# A minibinder against a bacterial GreA/GreB C-terminal domain-containing protein

Target sequence: MKKADLLKSVIDELTKSLQVLEKAARASHAEATHESSKAENKYDTRGLEAAYLAGGQARQVKEIMESIKIYEAMAPRNFGAEEPIDLAALVELEADGSRNIYFIGPRSGGLEVNYARKEIIVITPQSPLGSNLIGKKKGQRWKTQVGGNTINYHIVSVV

Starting binder sequence: NEKLERLERRLSILEIIKDILDEFEEILKKGIKFPPRPKFGQKDNDDDDDDFDELEKFYEEVKKEKKEVEAMIKKEKKKIEEAEEEEEKD

Folding the sequences together gives this model.
């Protein structure tokens, strides 16, 4: 698995999110400028509410562009068997018999990326799971309490 | 060129967002110039002042967001020019 191609896949997913936000902003704009809204009341707040929503959408576009910038500048990094997990690590984690693959990224926690026919979930070091992974190594096991349940974790691979 | 296609797609999206912010800036500017009229038979109170203050704050935020998007557009255009120059050397 090439980390550079994974980073490209992350950037491609973020670019798709930009397209979704662009479409949402166009919908808000169409609502705000609709002829029937203008004709009825010059103090109609529907246009102003749509403008407020579009401003928030522009902030989301900005955040996604900043995430893309960070990932574009990120150097791919491979991890050996004894290297502690850090940014850029790709971690296969077993939790109570189920396995998931996580990429430790600086931004965009929760992003799902399909690469090499595998689903990879981006998590940040600041998230609950990410903070538990940082500093650990392949083969380590630990447990966590979640809502009265004990979850047993096992780090299967780190690359 | 896959790099060039990616950059051009991002530029296209940013320009669309900028155009939408331009139009909303004008809508908000008109709203500030002609604020909502007070409730019938009532004197303005703190709630009305808060609404006008919020509209003005949002107008300034849209102006700020547009300026930042314009800066991103300039950077993307520069990246595209650099990518085109690299391609011409081959």
């Amino acid at each position: 698995m090439k980390k550079a191609d994974l980073l490209k896949s992350v950037i491609d997913e973020l670019t798709k999110s930009l397209q979704v936000l662009e479409k949402a902003a166009r919908a808000s704009h169409a609502e705000a400028t609709h002829e029937s809204s203008k004709a009825e009341n010059k103090y109609d707040t529907r246009g102003l509410e749509a403008a407020y929503l579009a401003g928030g959408q522009a902030r989301q576009v900005k955040e996604i562009m900043e995430s893309i910038k960070i990932y574009e500048a990120m150097a791919p990094r491979n991890f050996g068997a004894e290297e502690p997990i850090d940014l850029a690590a790709l971690v296969e984690l077993e939790a109570d018999g189920s396995r998931n693959i996580y990429f430790i990224g600086p931004r965009s926690g929760g992003l799902e990326v399909n690469y090499a026919r595998k689903e990879i979930i981006v998590i940040t070091p600041q998230s609950p799971l990410g903070s538990n992974l940082i500093g650990k190594k392949k083969g380590q096991r630990w447990k966590t309490q979640v809502g009265g349940n004990t979850i047993n974790y096992h780090i299967v691979s780190v690359v | 060129n896959e790099k060039l296609e990616r950059l051009e797609r991002r530029l296209s999206i940013l320009e669309i967002i900028k155009d939408i912010l331009d139009e909303f800036e004008e809508i908000l500017k008109k709203g500030i110039k002609f604020p909502p009229r007070p409730k019938f038979g009532q004197k303005d109170n703190d709630d009305d002042d808060d609404d006008f203050d919020e509209l003005e704050k949002f107008y300034e935020e849209v102006k700020k967001e547009k300026k930042e998007v314009e800066a991103m557009i300039k950077k993307e255009k520069k990246k595209i020019e650099e990518a085109e120059e690299e391609e011409e050397k081959d």

The site lay mainly on the target's helices. Small residues, including Ala51, Ala54, Gly55 and Ala58, formed a nonpolar stretch that continued to Val61 and Met65, with charged neighbours such as Glu22, Arg59, Lys62 and Glu72. The binder's first helix supplied most of the packing, and its second added several salt bridges.

All structures and binding outcomes here were computed, and none was measured. Each design was compared with its parent, the best design so far. Mutated residues belong to the binder, and their contact partners to the target.

## The surface around target Tyr52

The first design combined R6T, R37A and F58R. Arg6 had paired with Asp12 beside the like-charged Lys8, Arg37 had no lasting partner, and Phe58 had covered Ala51, Tyr52 and Gly55. Predicted binding was essentially unchanged, and the parent was kept. Thr6 left the interface and Arg58 retained only Tyr52, but new packing in a shifted pose may have compensated.

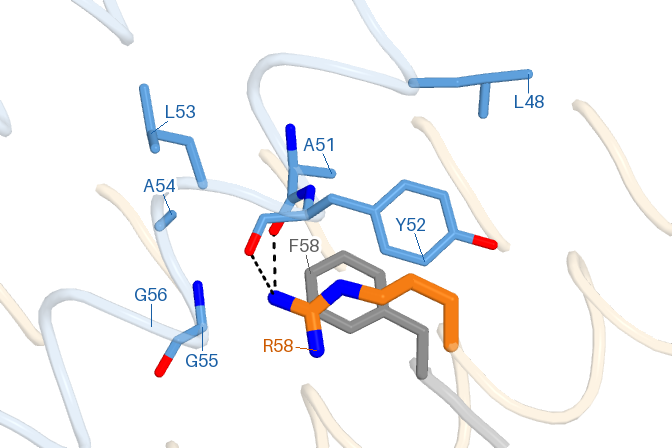
F58R near target Ala51, Tyr52 and Gly55, with the old side chain gray, the new one orange and target residues blue. The close-ups each come from a single predicted structure, whose polar contacts are dashed; the discussion ignores those that don't recur across predictions.

Next came R6M, I16L and F24L. Arg6 had lain by Lys8 and Asp12, Ile16 against Glu22, and Phe24 across His29 and a cluster of alanines. This was a better predicted binder and became the parent. The binder shifted, bringing Leu16 onto Arg26 and His29 and Leu24 onto Ala51 and Tyr52, while Met6 only grazed Glu72. The leucines may have seated the helix better, although no mutation was tested alone.

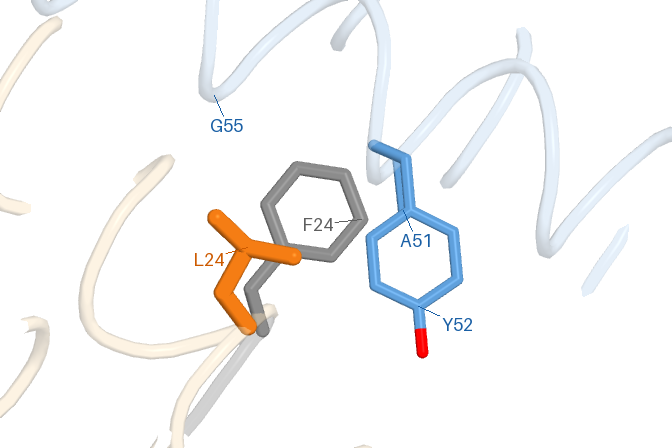
F24L with target Ala51, Tyr52 and Gly55, the old binder superimposed on the new pose.

## Target Met65 and its charged neighbours

I13F, L14D and E76D altered Ile13, which had touched Leu18, Glu22 and Met65; Leu14, also against Met65; and Glu76, which had skimmed Lys69. The design ranked far lower. No reliable pose emerged, so contacts could not explain the loss, though placing aspartate against nonpolar Met65 was a plausible cost.

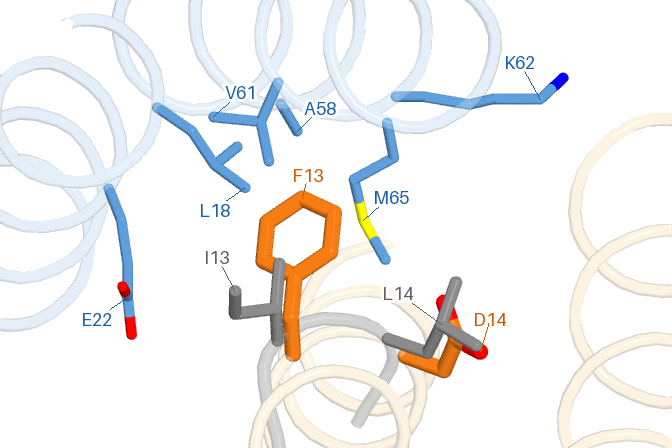
I13F and L14D superimposed on the parent's pose, near target Leu18, Glu22 and Met65.

Before R9A, E65D and M72S, Arg9 had formed a salt bridge with Glu22, Glu65 another with Arg59, and Met72 had leaned on Lys62. Predicted binding was reduced. Asp65 paired with both Arg59 and Lys62, but Ala9 and Ser72 lost contact, probably for lack of reach.

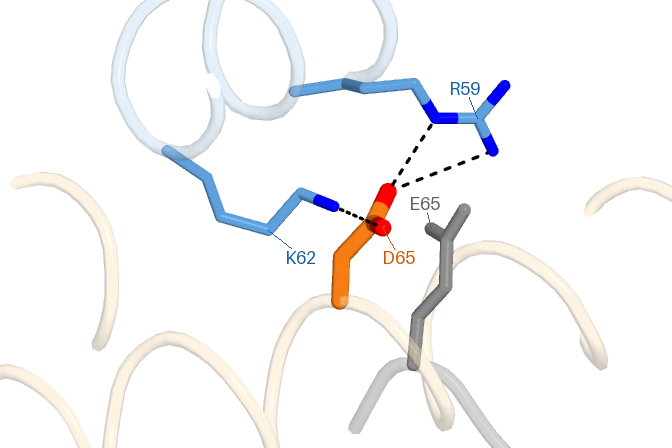
E65D with target Arg59 and Lys62.

R9D, I13Y and L24M changed the arginine paired with Glu22, the isoleucine beside Leu18, Glu22 and Met65, and the leucine on Ala51 and Tyr52. The result was a poorer predicted binder. Tyr13 kept the same partners and Met24 met Ala51 and Gly55, whereas Asp9 disengaged. Loss of the Glu22 salt bridge, shared with the preceding design, may have contributed.

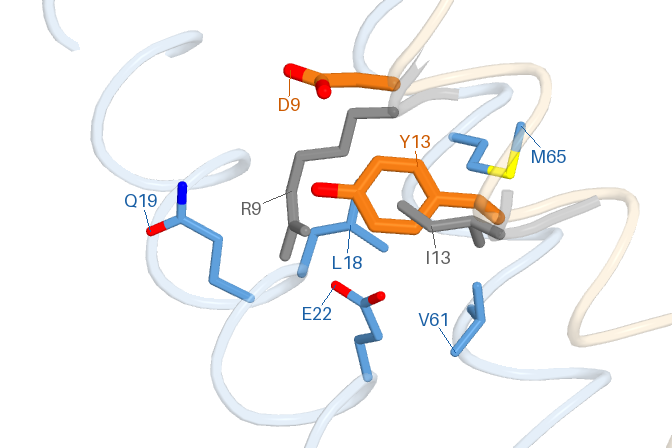
I13Y and R9D near target Leu18, Glu22 and Met65.

## The middle of the site, by target His29 and Gly55

L21Y, E23I and D51R followed. Leu21 and Asp51 had lacked stable contacts, while Glu23 had hydrogen-bonded to His29 and touched Ala32. Predicted binding was greatly improved, and all three mutations passed into the new parent. In a shifted pose, Tyr21 lay over Gly55 and Ala58 and hydrogen-bonded to Arg59 and the Gly55 backbone. Ile23 met Thr33, and Arg51 brushed Tyr52. Glycine leaves its backbone accessible, which probably suited a flat ring tipped with a hydroxyl, although the tyrosine's contribution was not isolated.

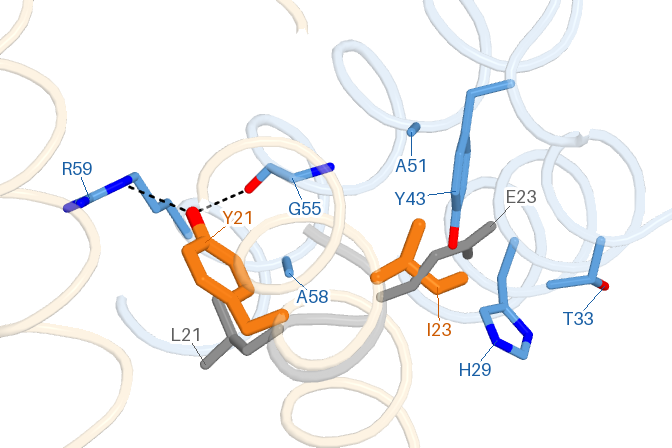
E23I and L21Y with target His29, Thr33, Gly55, Ala58 and Arg59.

L16W, I20F and R51L replaced Leu16, which had rested on Ala25, Arg26 and His29; Ile20, on His29 and Ala54; and Arg51, at the edge of Tyr52. This design ranked far lower. Trp16 and Leu51 kept their predecessors' partners and Phe20 added Ala51 and Gly55, but binder Ser12 lost Arg26, and binder Leu14 and Ile17 lost Lys62. The larger rings may have disturbed the fit along the helix.

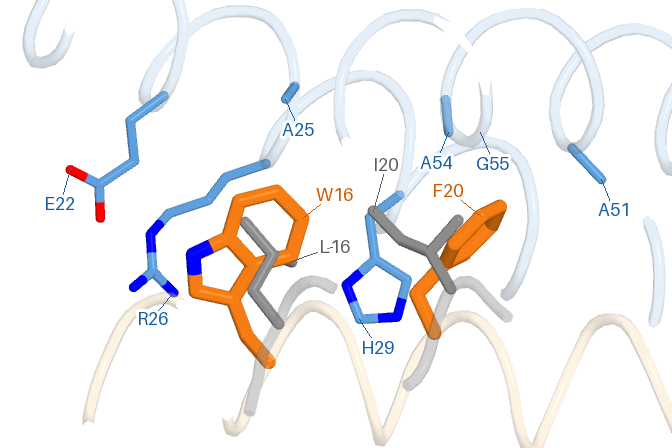
L16W and I20F near target Ala25, Arg26, His29 and Ala54.

## The flanks, at target Glu72 and Tyr43

In R10K, Y21R and R37Y, Arg10 had touched Met65 and Lys69 and paired with Glu72, Tyr21 had engaged Gly55, Ala58 and Arg59, and Arg37 had grazed Tyr52. Predicted binding was reduced. The binder took a different pose, with Lys10 still paired to Glu72 and Tyr37 against Leu48 and Tyr52. Arg21 found no partner, consistent with a role for the lost tyrosine.

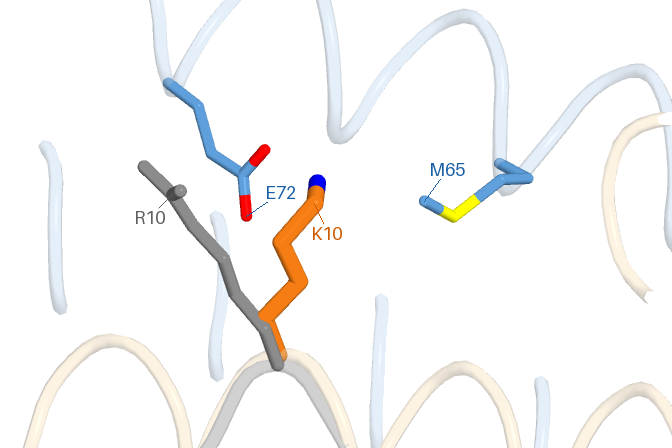
R10K with target Met65 and Glu72, the old binder superimposed on the new pose.

R10Y, S12A and P36L involved the same arginine, a serine hydrogen-bonded to Arg26, and a proline in marginal contact with Tyr52. A far poorer predicted binder resulted. Tyr10 lay against Val61 and Met65, Ala12 scarcely reached Glu22 and Arg26, and Leu36 was free. The new packing apparently did not repay the lost salt bridge and hydrogen bond.

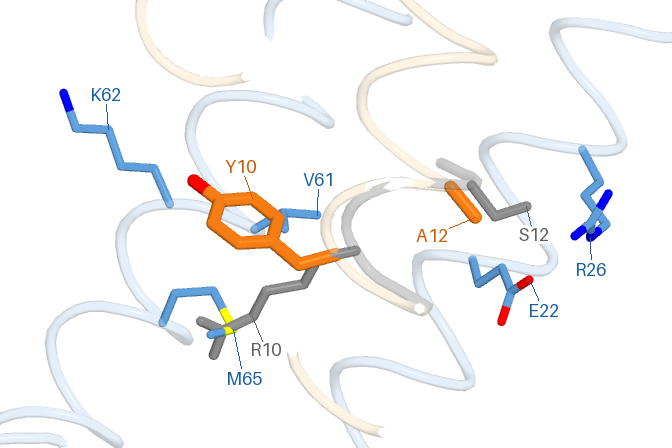
R10Y and S12A near target Arg26, Val61 and Met65, the old binder superimposed on the new pose.

Another design carried I27Q, R51Y and F58Y. Ile27 had nestled against Tyr43 and Leu48, Arg51 had brushed Tyr52, and Phe58 had lain along Arg59 and Lys62. It ranked far below the parent. Gln27 hydrogen-bonded to Ser36 and the Leu48 backbone, Tyr51 met Tyr52, and Tyr58 kept the old contacts. However, binder Tyr21 lost its hydrogen bonds, perhaps outweighing these gains.

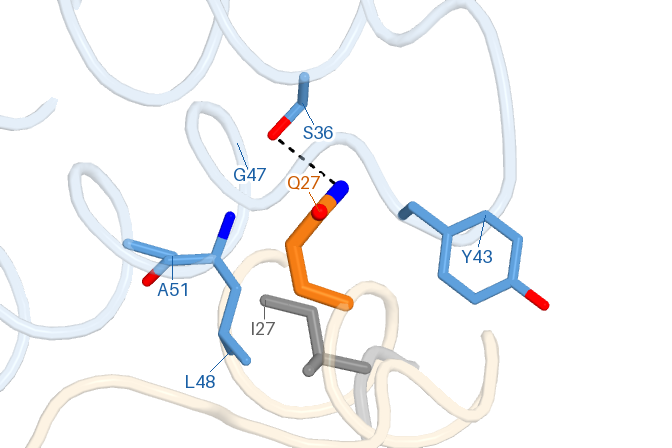
I27Q with target Ser36, Tyr43 and Leu48.

E26Y, I32P and E54R changed Glu26, bonded to Lys42 and Tyr43; Ile32, a loop residue against Tyr43 and Leu48; and Glu54, linked to Arg59 by a backbone hydrogen bond. The ranking hardly moved, and the parent stayed. Tyr26 rested on Lys42, Pro32 lost contact, and Arg54 kept the backbone bond. The parent's contacts at positions 26 and 32 thus seemed replaceable.

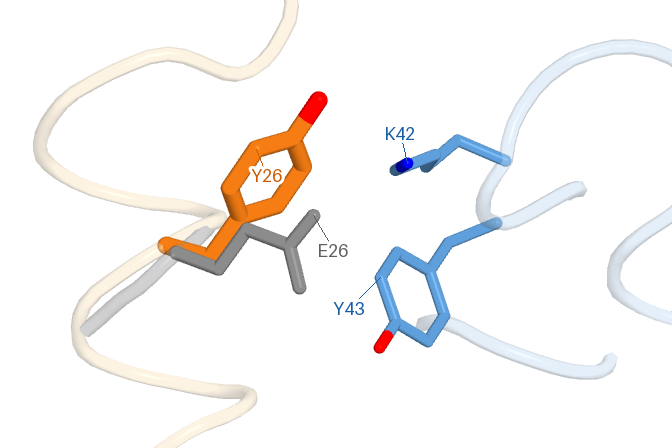
E26Y with target Lys42 and Tyr43.

## The face from target Leu18 to Lys62

I13R, D19H and L55E replaced Ile13, on Leu18, Glu22 and Met65; Asp19, on His29; and Leu55, just touching Arg59. Predicted binding was about the same, so none was retained. In a different pose, Arg13 paired with Glu72, His19 hydrogen-bonded to Glu22 and Arg26, and Glu55 was free. These polar contacts may have offset those given up.

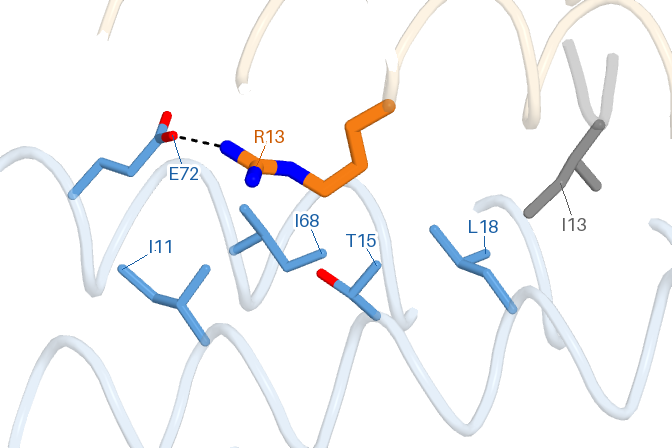
I13R with target Thr15, Leu18, Ile68 and Glu72, the old binder superimposed on the new pose.

Before I17Y, E26D and P36S, Ile17 had contacted Ala58 and Lys62, Glu26 had held Lys42 and Tyr43, and Pro36 had skimmed Tyr52. Predicted binding was sharply reduced. Tyr17 covered Gly55, Ala58 and Arg59, while Asp26 and Ser36 had no partners. The pose shifted and binder Arg10 lost Glu72, possibly as the helix made room for the ring.

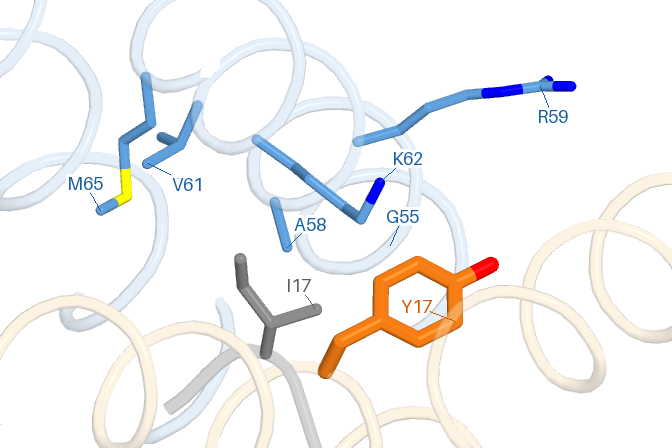
I17Y near target Gly55, Ala58, Arg59 and Lys62.

I17Y also appeared with R10D and D19N, altering the residues against Ala58, Glu72 and His29, respectively. This design ranked level with the parent, which was kept. Asp10 sat near the like-charged Glu72 and Asn19 grazed Glu22, but a different pose put Tyr17 on Val61, Lys62 and Met65. That packing may have compensated, suggesting that the effects at positions 10 and 17 depended on the pose.

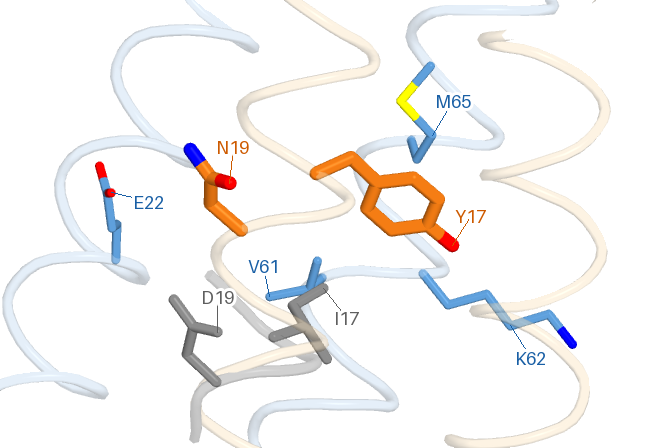
I17Y and D19N with target Glu22, Val61, Lys62 and Met65, the old binder superimposed on the new pose.

L14I, I17A and I27N changed the aliphatic residues touching Lys62 and Met65, Ala58 and Lys62, and Tyr43 and Leu48, in that order. The design was a much poorer predicted binder. Ile14 and Ala17 disengaged, Asn27 kept only Leu48, and binder Tyr21 lost Gly55 and Ala58. The original packing probably helped hold the tyrosine in place.

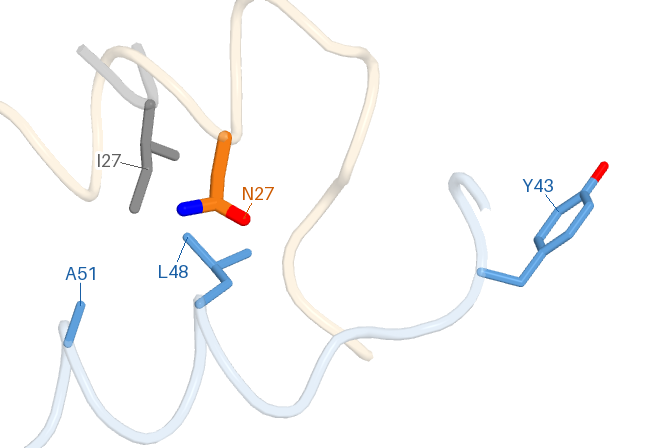
I27N with target Tyr43, Leu48 and Ala51.

R10L, F58N and E65F replaced Arg10, paired with Glu72; Phe58, along Arg59 and Lys62; and Glu65, paired with Lys62 and Lys69 but near Glu66. It ranked lower. Leu10 and Phe65 both reached Val61 and Met65 in a shifted pose, while Asn58 made only glancing contact. Nonpolar gains seemed insufficient to replace the salt bridges and earlier packing.

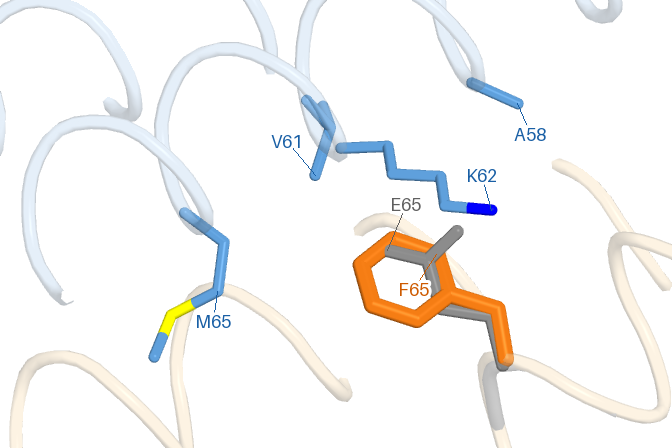
E65F with target Val61, Lys62 and Met65, the old binder superimposed on the new pose.

L14I, I17F and L55Q altered Leu14 and Ile17, both against Lys62, and Leu55, at the fringe of Arg59. Predicted binding was reduced. In a different pose, Phe17 met Leu18, Val61, Ile64 and Met65, and Gln55 lightly touched the Tyr52 region. Ile14 again lacked a partner, hinting that leucine's shape mattered as well as its hydrophobicity.

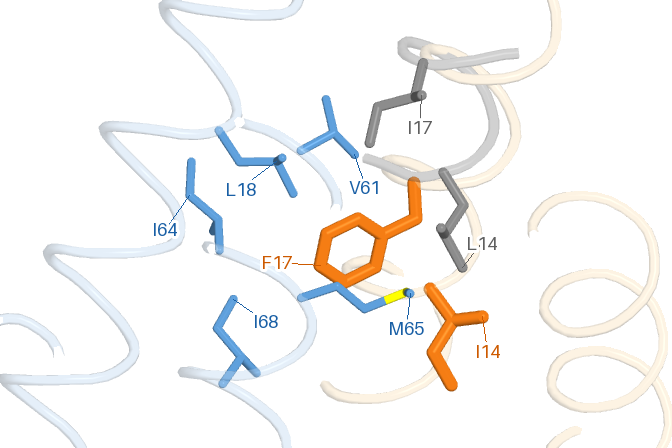
I17F and L14I near target Leu18, Val61, Ile64 and Met65, the old binder superimposed on the new pose.

## The interface as a whole

The best design carried R6M, I16L, L21Y, E23I, F24L and D51R, and was a far better predicted binder than the start.

Final binder sequence: NEKLEMLERRLSILELIKDIYDILEEILKKGIKFPPRPKFGQKDNDDDDDRFDELEKFYEEVKKEKKEVEAMIKKEKKKIEEAEEEEEKD

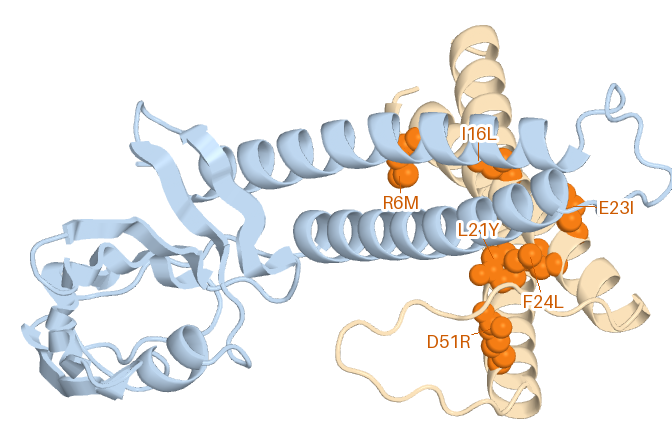
The final complex, with the target pale blue, the binder pale orange and side chains that differ from the start as orange spheres.

The predictions favored a first helix with an aliphatic face: leucine at binder positions 14, 16 and 24, and isoleucine at 13, 17, 20, 23 and 27. Within that face, they favored Tyr21, packing and hydrogen-bonding at target Gly55 and Arg59. Around it, binder Arg9, Arg10, Ser12 and Glu65 complemented target Glu22, Glu72, Arg26 and Lys62, respectively, while binder Phe58 lay along Arg59 and Lys62.

Binder positions 19, 32 and 54 tolerated the changes tried, and 10, 13, 17 and 26 did so only in some combinations. Because mutations came in groups, each preference remained an inference. The predictions disfavored designs that replaced Leu14 or Tyr21, put large rings at both 16 and 20, made position 27 polar, or gained new contacts at the expense of the Tyr21 hydrogen bonds.